User: The target is large ribosomal subunit protein mL53 from Yarrowia, and the binder is a 63-residue minibinder.

Target sequence: MITKYFTNIAVQFKASSAGAHTARTFLAAIPLSAKTGGTKIVAKVLPEAGNGEDKIEVKFKDGHVIKVDPKLGKFVDLSRQFDSHSQKLKIAEKIDA

Starting binder: SKSFVKLFGEALLEIVKVGADNTEEVIAEIRKLAKEYGSEEEQKEMSEIIKTAIEIAELLKNQ

Folding the sequences together gives this model.
Amino acid sequence: MITKYFTNIAVQFKASSAGAHTARTFLAAIPLSAKTGGTKIVAKVLPEAGNGEDKIEVKFKDGHVIKVDPKLGKFVDLSRQFDSHSQKLKIAEKIDA
Amino acid sequence: SKSFVKLFGEALLEIVKVGADNTEEVIAEIRKLAKEYGSEEEQKEMSEIIKTAIEIAELLKNQ
Repeated sequence: MITKYFTNIAVQFKASSAGAHTARTFLAAIPLSAKTGGTKIVAKVLPEAGNGEDKIEVKFKDGHVIKVDPKLGKFVDLSRQFDSHSQKLKIAEKIDA
Repeated sequence: SKSFVKLFGEALLEIVKVGADNTEEVIAEIRKLAKEYGSEEEQKEMSEIIKTAIEIAELLKNQ
């Protein structure tokens, strides 16, 4: 997963939800270089009884936002979606150099 | 098996290891959940996991 062009990551999930595995897999795939590169990372383990929804949200350097429900997709599909937008930004960066 | 400690402890460690900006808030929330819903044994186990999480968070702050 390319994280160079992320500015913000927000992850929230119920620990026992169907989306918890994908959300935790996503967290584990974030390299430390994302944090040291200045990406703001917030995470929340939601109360089991509450009305909170599972969410993975990524904001990119161009202001584009991708918000997904980890119950509805596998990590590989989410990673591909984020990488698709990162590749657009990578091409744009090369053109401006 | 899936216990309170396994579900919340593993999640806590994963959040702290990525260097989440709200790690102190997450630790405080997990302490509260353990006190409210954990058995005495589960609270002891979570205390050890929280101690590990604090150590990791401190190491990441020193980079």

Where do they meet?

Advisor: The target's site spans helix residues such as R24, L27 and K35, strand residues F13 and K40 to V45, and nearby loops. The binder meets it mainly with its first helix and the following loop. Every structure and outcome here is computed, and none is measured. Each round is compared with the template, the best design so far.

User: Are E10Y and G19E together a help, a hindrance, or neither?

Advisor: A large predicted hindrance. Binder E10, in the first helix, forms a salt bridge with target R24, and the backbone of loop residue G19 hydrogen-bonds to target K35. The variant cannot be placed reliably, and neither mutation can be blamed alone.

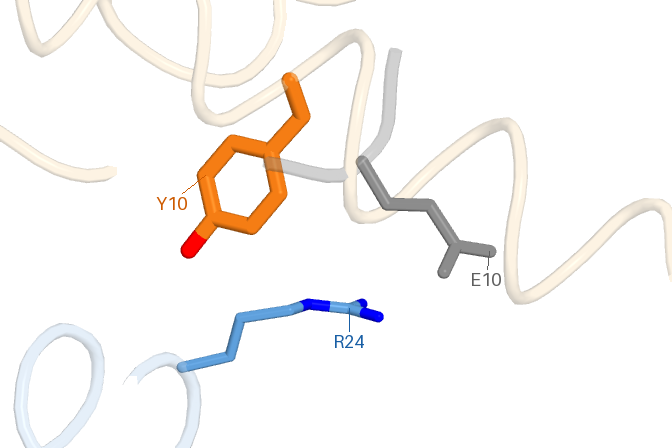
E10Y is overlaid on the template's pose near target R24, with the old side chain gray, the new one orange and target residues blue. Throughout, dashed lines are the polar contacts of just the one model drawn; the text follows the consensus of the predictions, so the two can differ.

User: Does Q63F make the association less stable?

Advisor: No, predicted stability is about the same. The binder's last residue goes from grazing target L32 to grazing T36, probably too peripheral to matter.

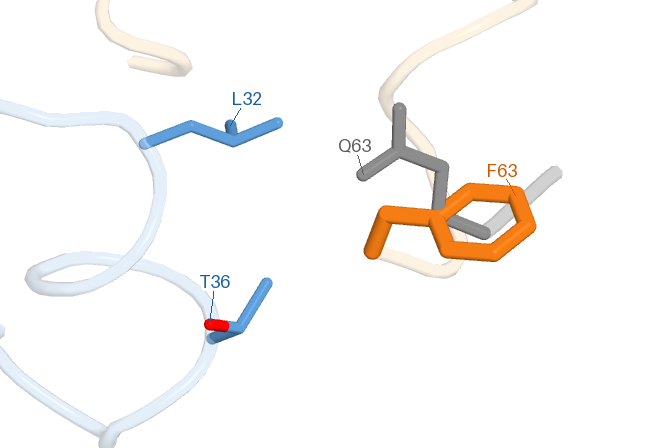
Q63F is shown with target L32 and T36.

User: Does binding rise after F8N with G19Y?

Advisor: No, it is predicted to fall sharply. Binder F8, in the first helix, rests against target A15 and V45. The pair makes that nonpolar position polar and enlarges the loop glycine, and no dependable pose emerges.

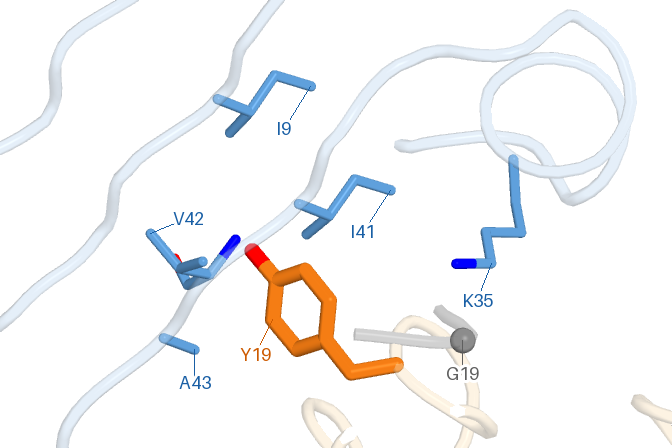
G19Y is overlaid on the template's pose near target K35, I41 and V42.

User: Does G19Y alone sacrifice binding strength?

Advisor: Yes, much of the predicted strength goes, even with F8 intact. With no trustworthy pose, the reason is an inference: glycine may allow a backbone shape or close approach to target K35 that larger residues cannot.

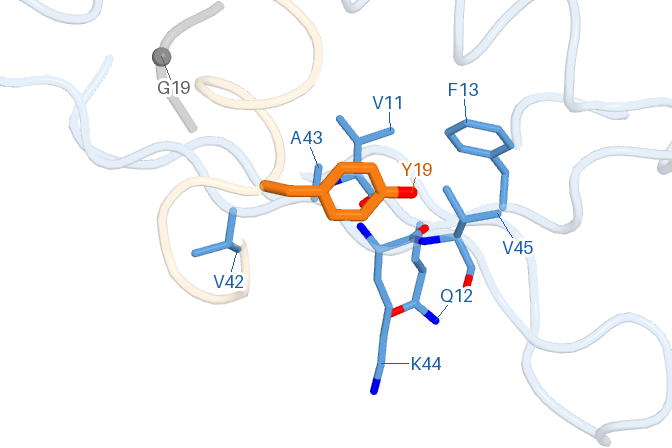
G19Y is overlaid on the template's pose near target F13, A43 and V45.

User: Where does A20S with D21V stand relative to the template?

Advisor: Far behind in predicted binding, with no clear placement. In the binder's loop, A20 touches target I41, while D21 pairs with K35's charge, leans on K40 and hydrogen-bonds to I41's backbone. Valine's side chain cannot make such polar bonds, though the serine may also contribute.

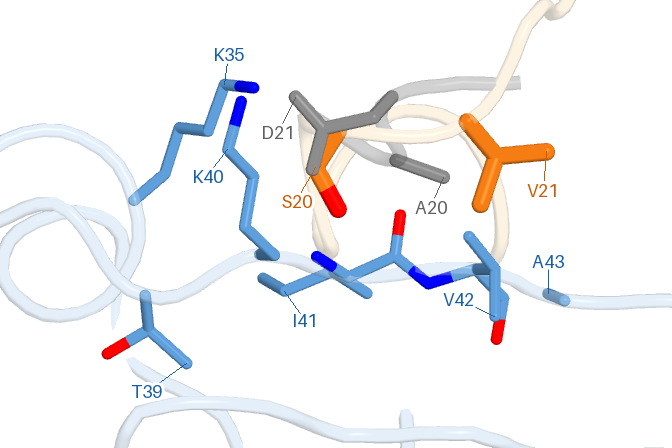
A20S and D21V are overlaid on the template's pose near target K35, K40 and I41.

User: What is the verdict on L7Y with V18N?

Advisor: A severe predicted hindrance. Binder L7 and V18, both in the first helix, contact target A15 and L27 respectively. The variant's pose is uncertain, so added bulk, a polar amide beside leucine, or both could be responsible.

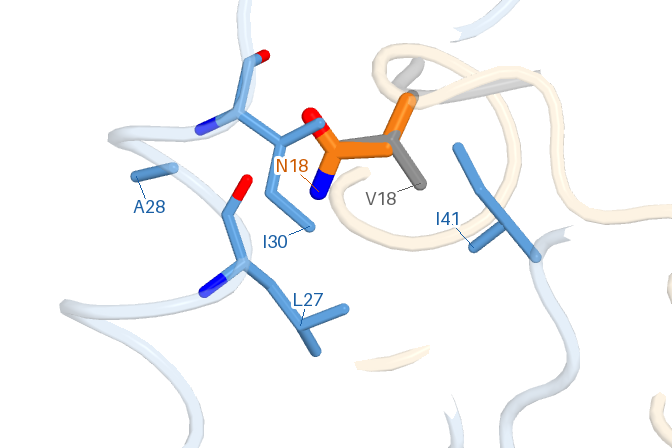
V18N is overlaid on the template's pose near target L27, I30 and I41.

User: Does V26R destabilize the association?

Advisor: Yes, the modelled association is far less stable. Binder V26, in the second helix, only brushes target A43. A long, charged arginine may not fit there, but no reliable pose confirms this.

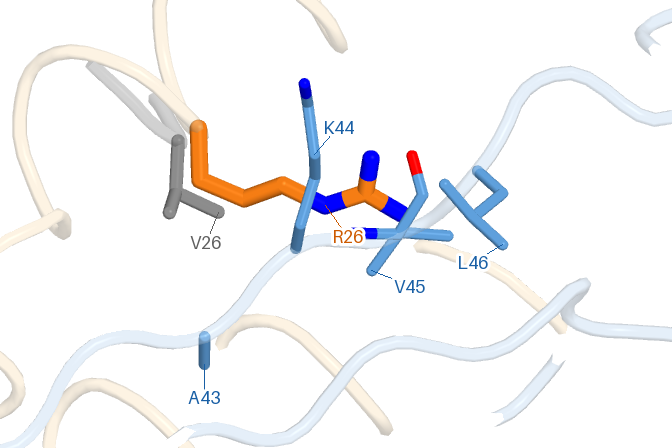
V26R is overlaid on the template's pose near target A43 to L46.

User: Determine whether binding rises after D21I.

Advisor: No, predicted binding falls steeply, and no convincing pose remains. Isoleucine cannot replace aspartate's salt bridge to target K35 or offer a side-chain hydrogen bond, which suggests this loop position needs polarity.

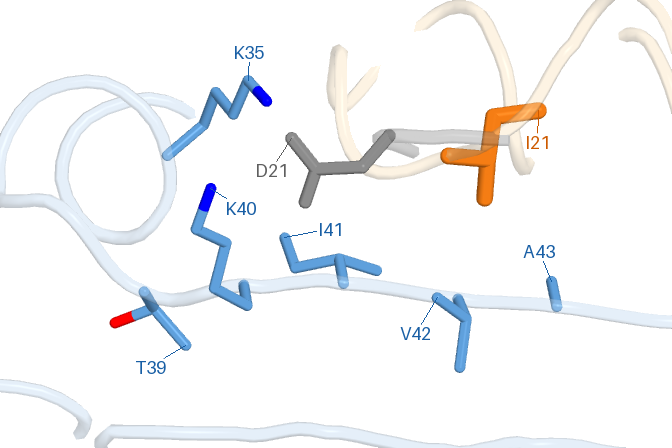
D21I is overlaid on the template's pose near target K35, K40 and I41.

User: Does E14V cost binding strength?

Advisor: No, predicted strength improves, and this becomes the template. Binder E14, in the first helix, lies against target R24 and forms a salt bridge with it. Valine gives up the bridge but touches R24, L27 and A28, so this patch seems to reward nonpolar packing. Binder L7, F8 and V18 also gain contacts with target S16, E48 and I30 respectively.

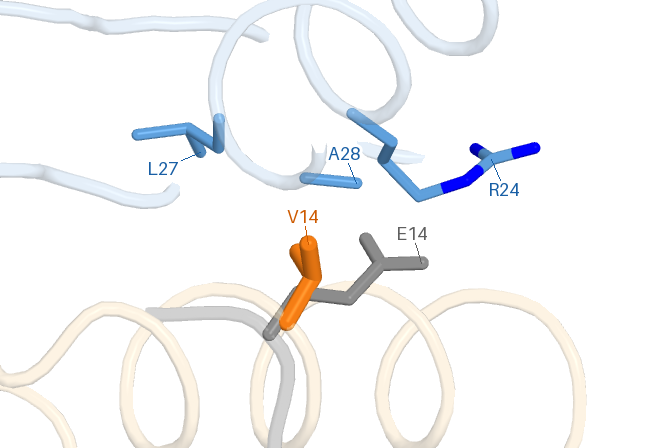
E14V is shown with target R24, L27 and A28.

User: Where does V26I with Y37F stand?

Advisor: Behind the template in predicted binding. Binder I26 skims target K44 and V45 as well as A43, while loop position 37 loses its faint contact with target A49. Binder F8 also parts from target E48, and binder I30 from target V45. Those losses may matter, but cannot be assigned to either mutation.

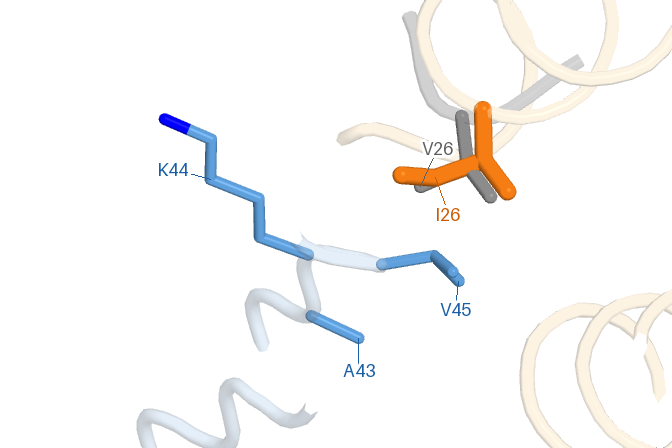
V26I is shown with target A43, K44 and V45.

User: Do A11S and E41K help, hinder, or neither?

Advisor: They are predicted to help, and both enter the template. In the binder's first helix, serine keeps alanine's contact with target F13 and adds a hydrogen bond to R24. Binder position 41, in the third helix, has no lasting target contact before or after. The new bond is a plausible cause, but neither mutation is tested alone.

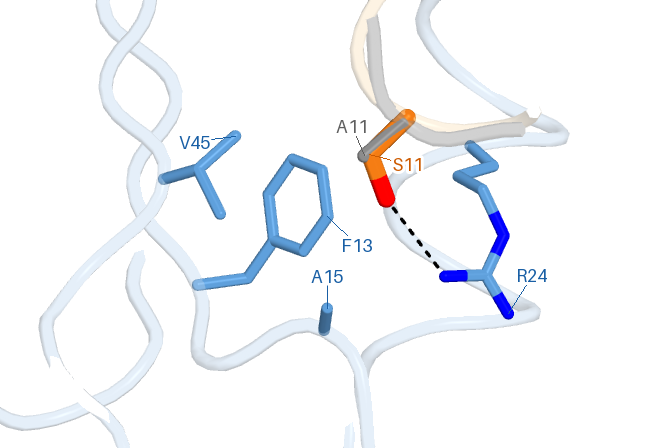
A11S is shown with target F13, A15, R24 and V45.

User: Does I15V make the complex less stable?

Advisor: Yes, computed stability drops. Binder I15, in the first helix, reaches target F13 and A43, whereas valine, one carbon smaller, reaches only A43. Binder V14 also loses target A28, and binder L33 loses V45. Although binder D21 gains packing against I41, the interface seems less well filled.

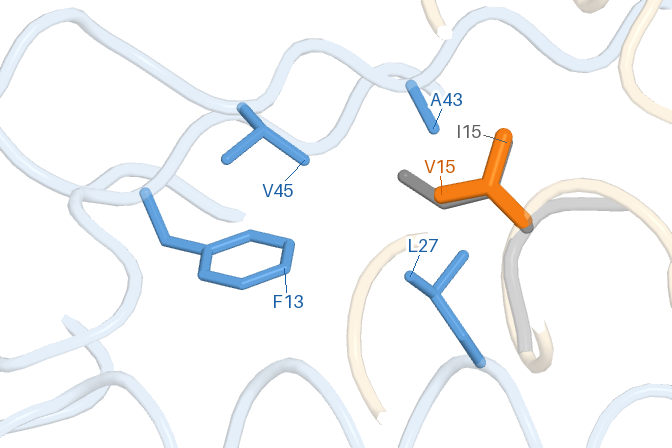
I15V is shown with target F13, L27, A43 and V45.

User: Does binding rise with L7E?

Advisor: No, predicted binding stays roughly flat, and the template keeps leucine. Both side chains lie against target A15 and S16, suggesting that glutamate's carbon stem can stand in for leucine here.

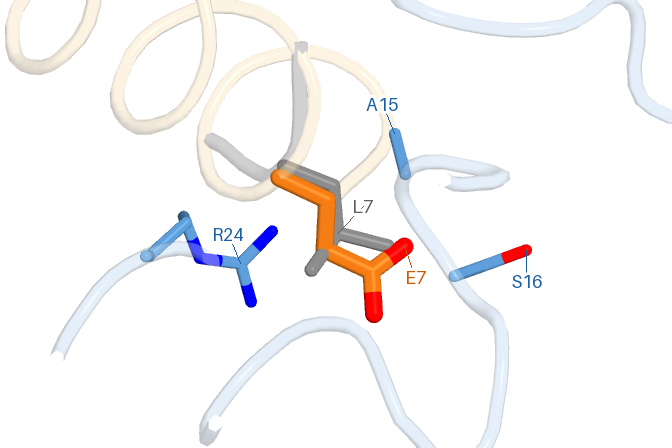
L7E is shown with target A15, S16 and R24.

User: Does D21N sacrifice strength?

Advisor: No, predicted strength is about preserved, though D21 stays in the template. Asparagine replaces the salt bridge to target K35 with a hydrogen bond and retains the K40 contact and the bonds to I41's backbone. Set beside D21I, this suggests that shape and hydrogen bonding matter more than charge.

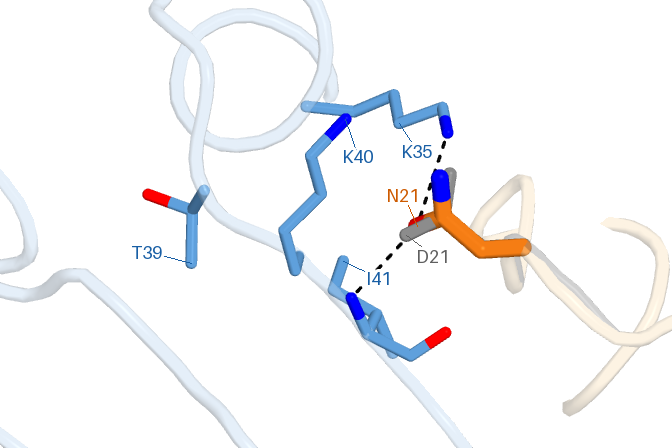
D21N is shown with target K35, T39, K40 and I41.

User: Where does S11Q stand against the template?

Advisor: Far behind, by prediction. Glutamine still touches target F13, bonds to its backbone and reaches A15 and V45, but loses the hydrogen bond to R24. Binder L33 leaves target V45 and P47, while binder E29 meets V45. The longer side chain may disturb a fit that alanine and serine allow.

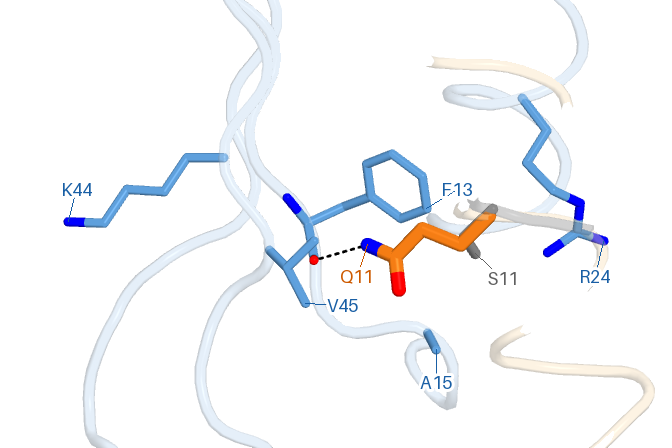
S11Q is shown with target F13, A15, R24 and V45.

User: Is binder I30A a help, a hindrance, or neither?

Advisor: A predicted help, and it joins the template. The second-helix isoleucine presses on target V45, while alanine makes no consistent contact. Binder F4 gains target E48, but binder F8 loses A15 and E48, and binder L33 loses V45. The contacts do not readily explain the gain; less bulk may let the binder settle better.

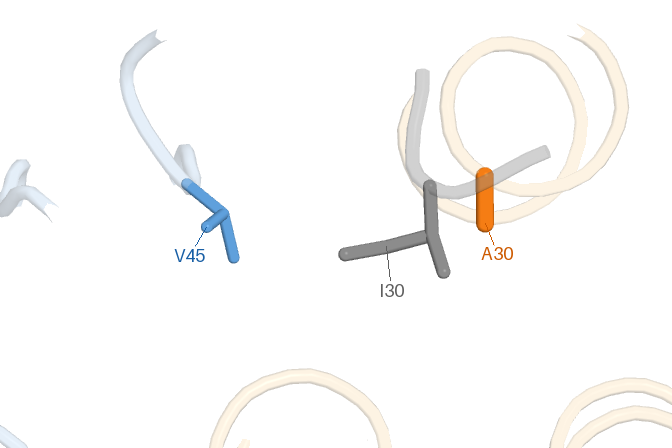
I30A is shown with target V45.

User: Do V18A and E55K make the association less stable?

Advisor: Yes, it is predicted to be less stable. Binder V18 nestles against target I30 and I41, whereas alanine touches L27 instead. Binder position 55, in the third helix, makes no regular contact either way. Binder F4 gains target A15, and binder D21 loses K40.

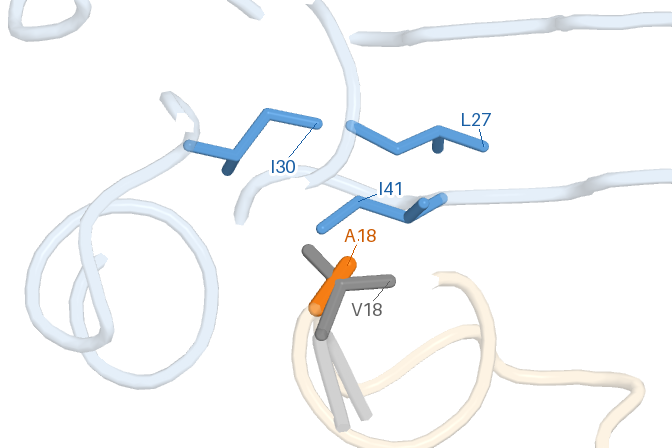
V18A is shown with target L27, I30 and I41.

User: Determine whether binding rises after V18A alone.

Advisor: No, predicted binding falls without E55K too. Alanine again trades target I30 and I41 for L27, and here binder E10 loses its salt bridge to target R24. A methyl group is probably too small for this hydrophobic patch.

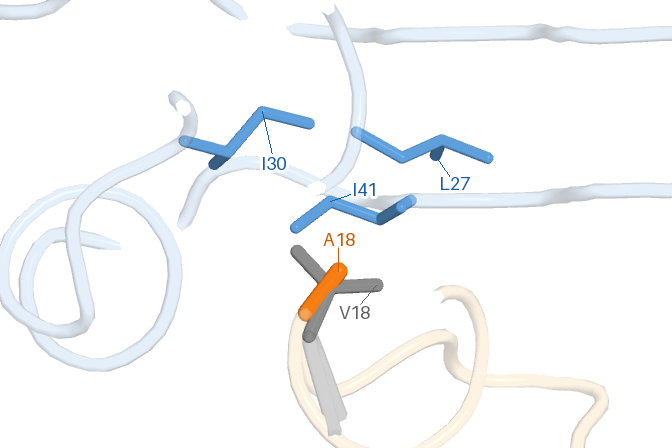
V18A appears beside target L27, I30 and I41.

User: Does A30F sacrifice binding strength?

Advisor: Yes, predicted strength declines. Phenylalanine restores a contact with target V45 that alanine lacks, but binder D21 loses its packing against target K40. Since alanine outperforms both isoleucine and phenylalanine, bulk here seems to cost more than it adds.

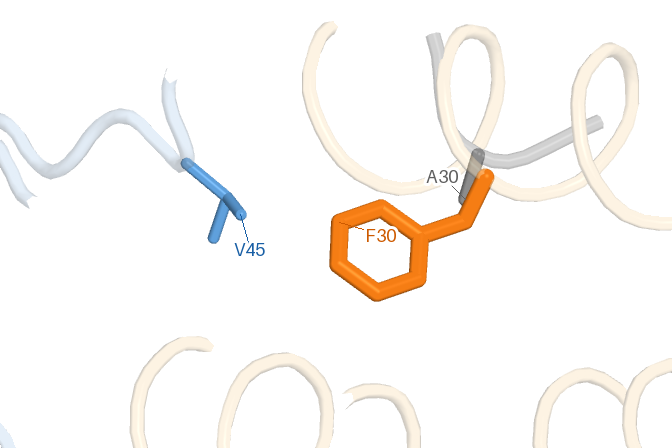
A30F is shown with target V45.

User: Which design is best overall?

Advisor: The one carrying E14V, A11S, E41K and I30A, which is predicted to bind far better than the start and has a confidently modelled interface.

Final binder: SKSFVKLFGESLLVIVKVGADNTEEVIAEARKLAKEYGSEKEQKEMSEIIKTAIEIAELLKNQ

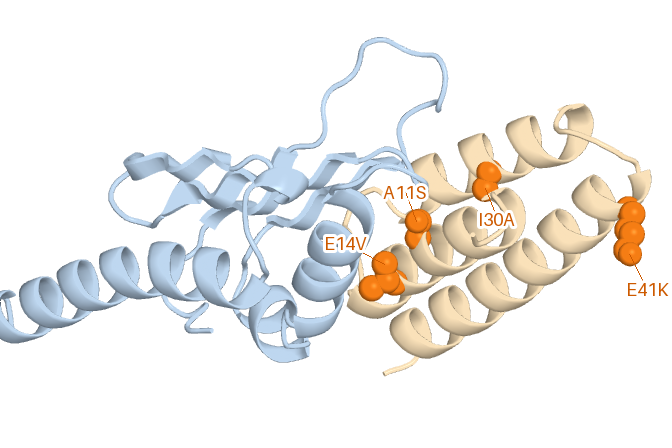
The final complex shows the target in pale blue and the binder in pale orange, with side chains that differ from the start as orange spheres.

User: What does this target want from a binder?

Advisor: The predictions favor a first helix with a nonpolar face: V14 against target R24, L27 and A28, I15 against A43, and V18 against target I30 and I41. Beside it, binder E10 and the small S11 offer polar partners to target R24, with S11 also touching F13. Binder F4 meets target E48, and position 7 accepts leucine or glutamate against A15 and S16.

In the binder's loop, they favor glycine at 19 and aspartate or asparagine at 21, engaging target K35 and the backbone of I41. Binder N22, never varied, touches target V42 and bonds to the backbone of A43. In the second helix, alanine is preferred at 30.

They disfavor shrinking binder positions 15 or 18, putting bulk at 11, 19 or 30, placing arginine at 26, and making 21 hydrophobic.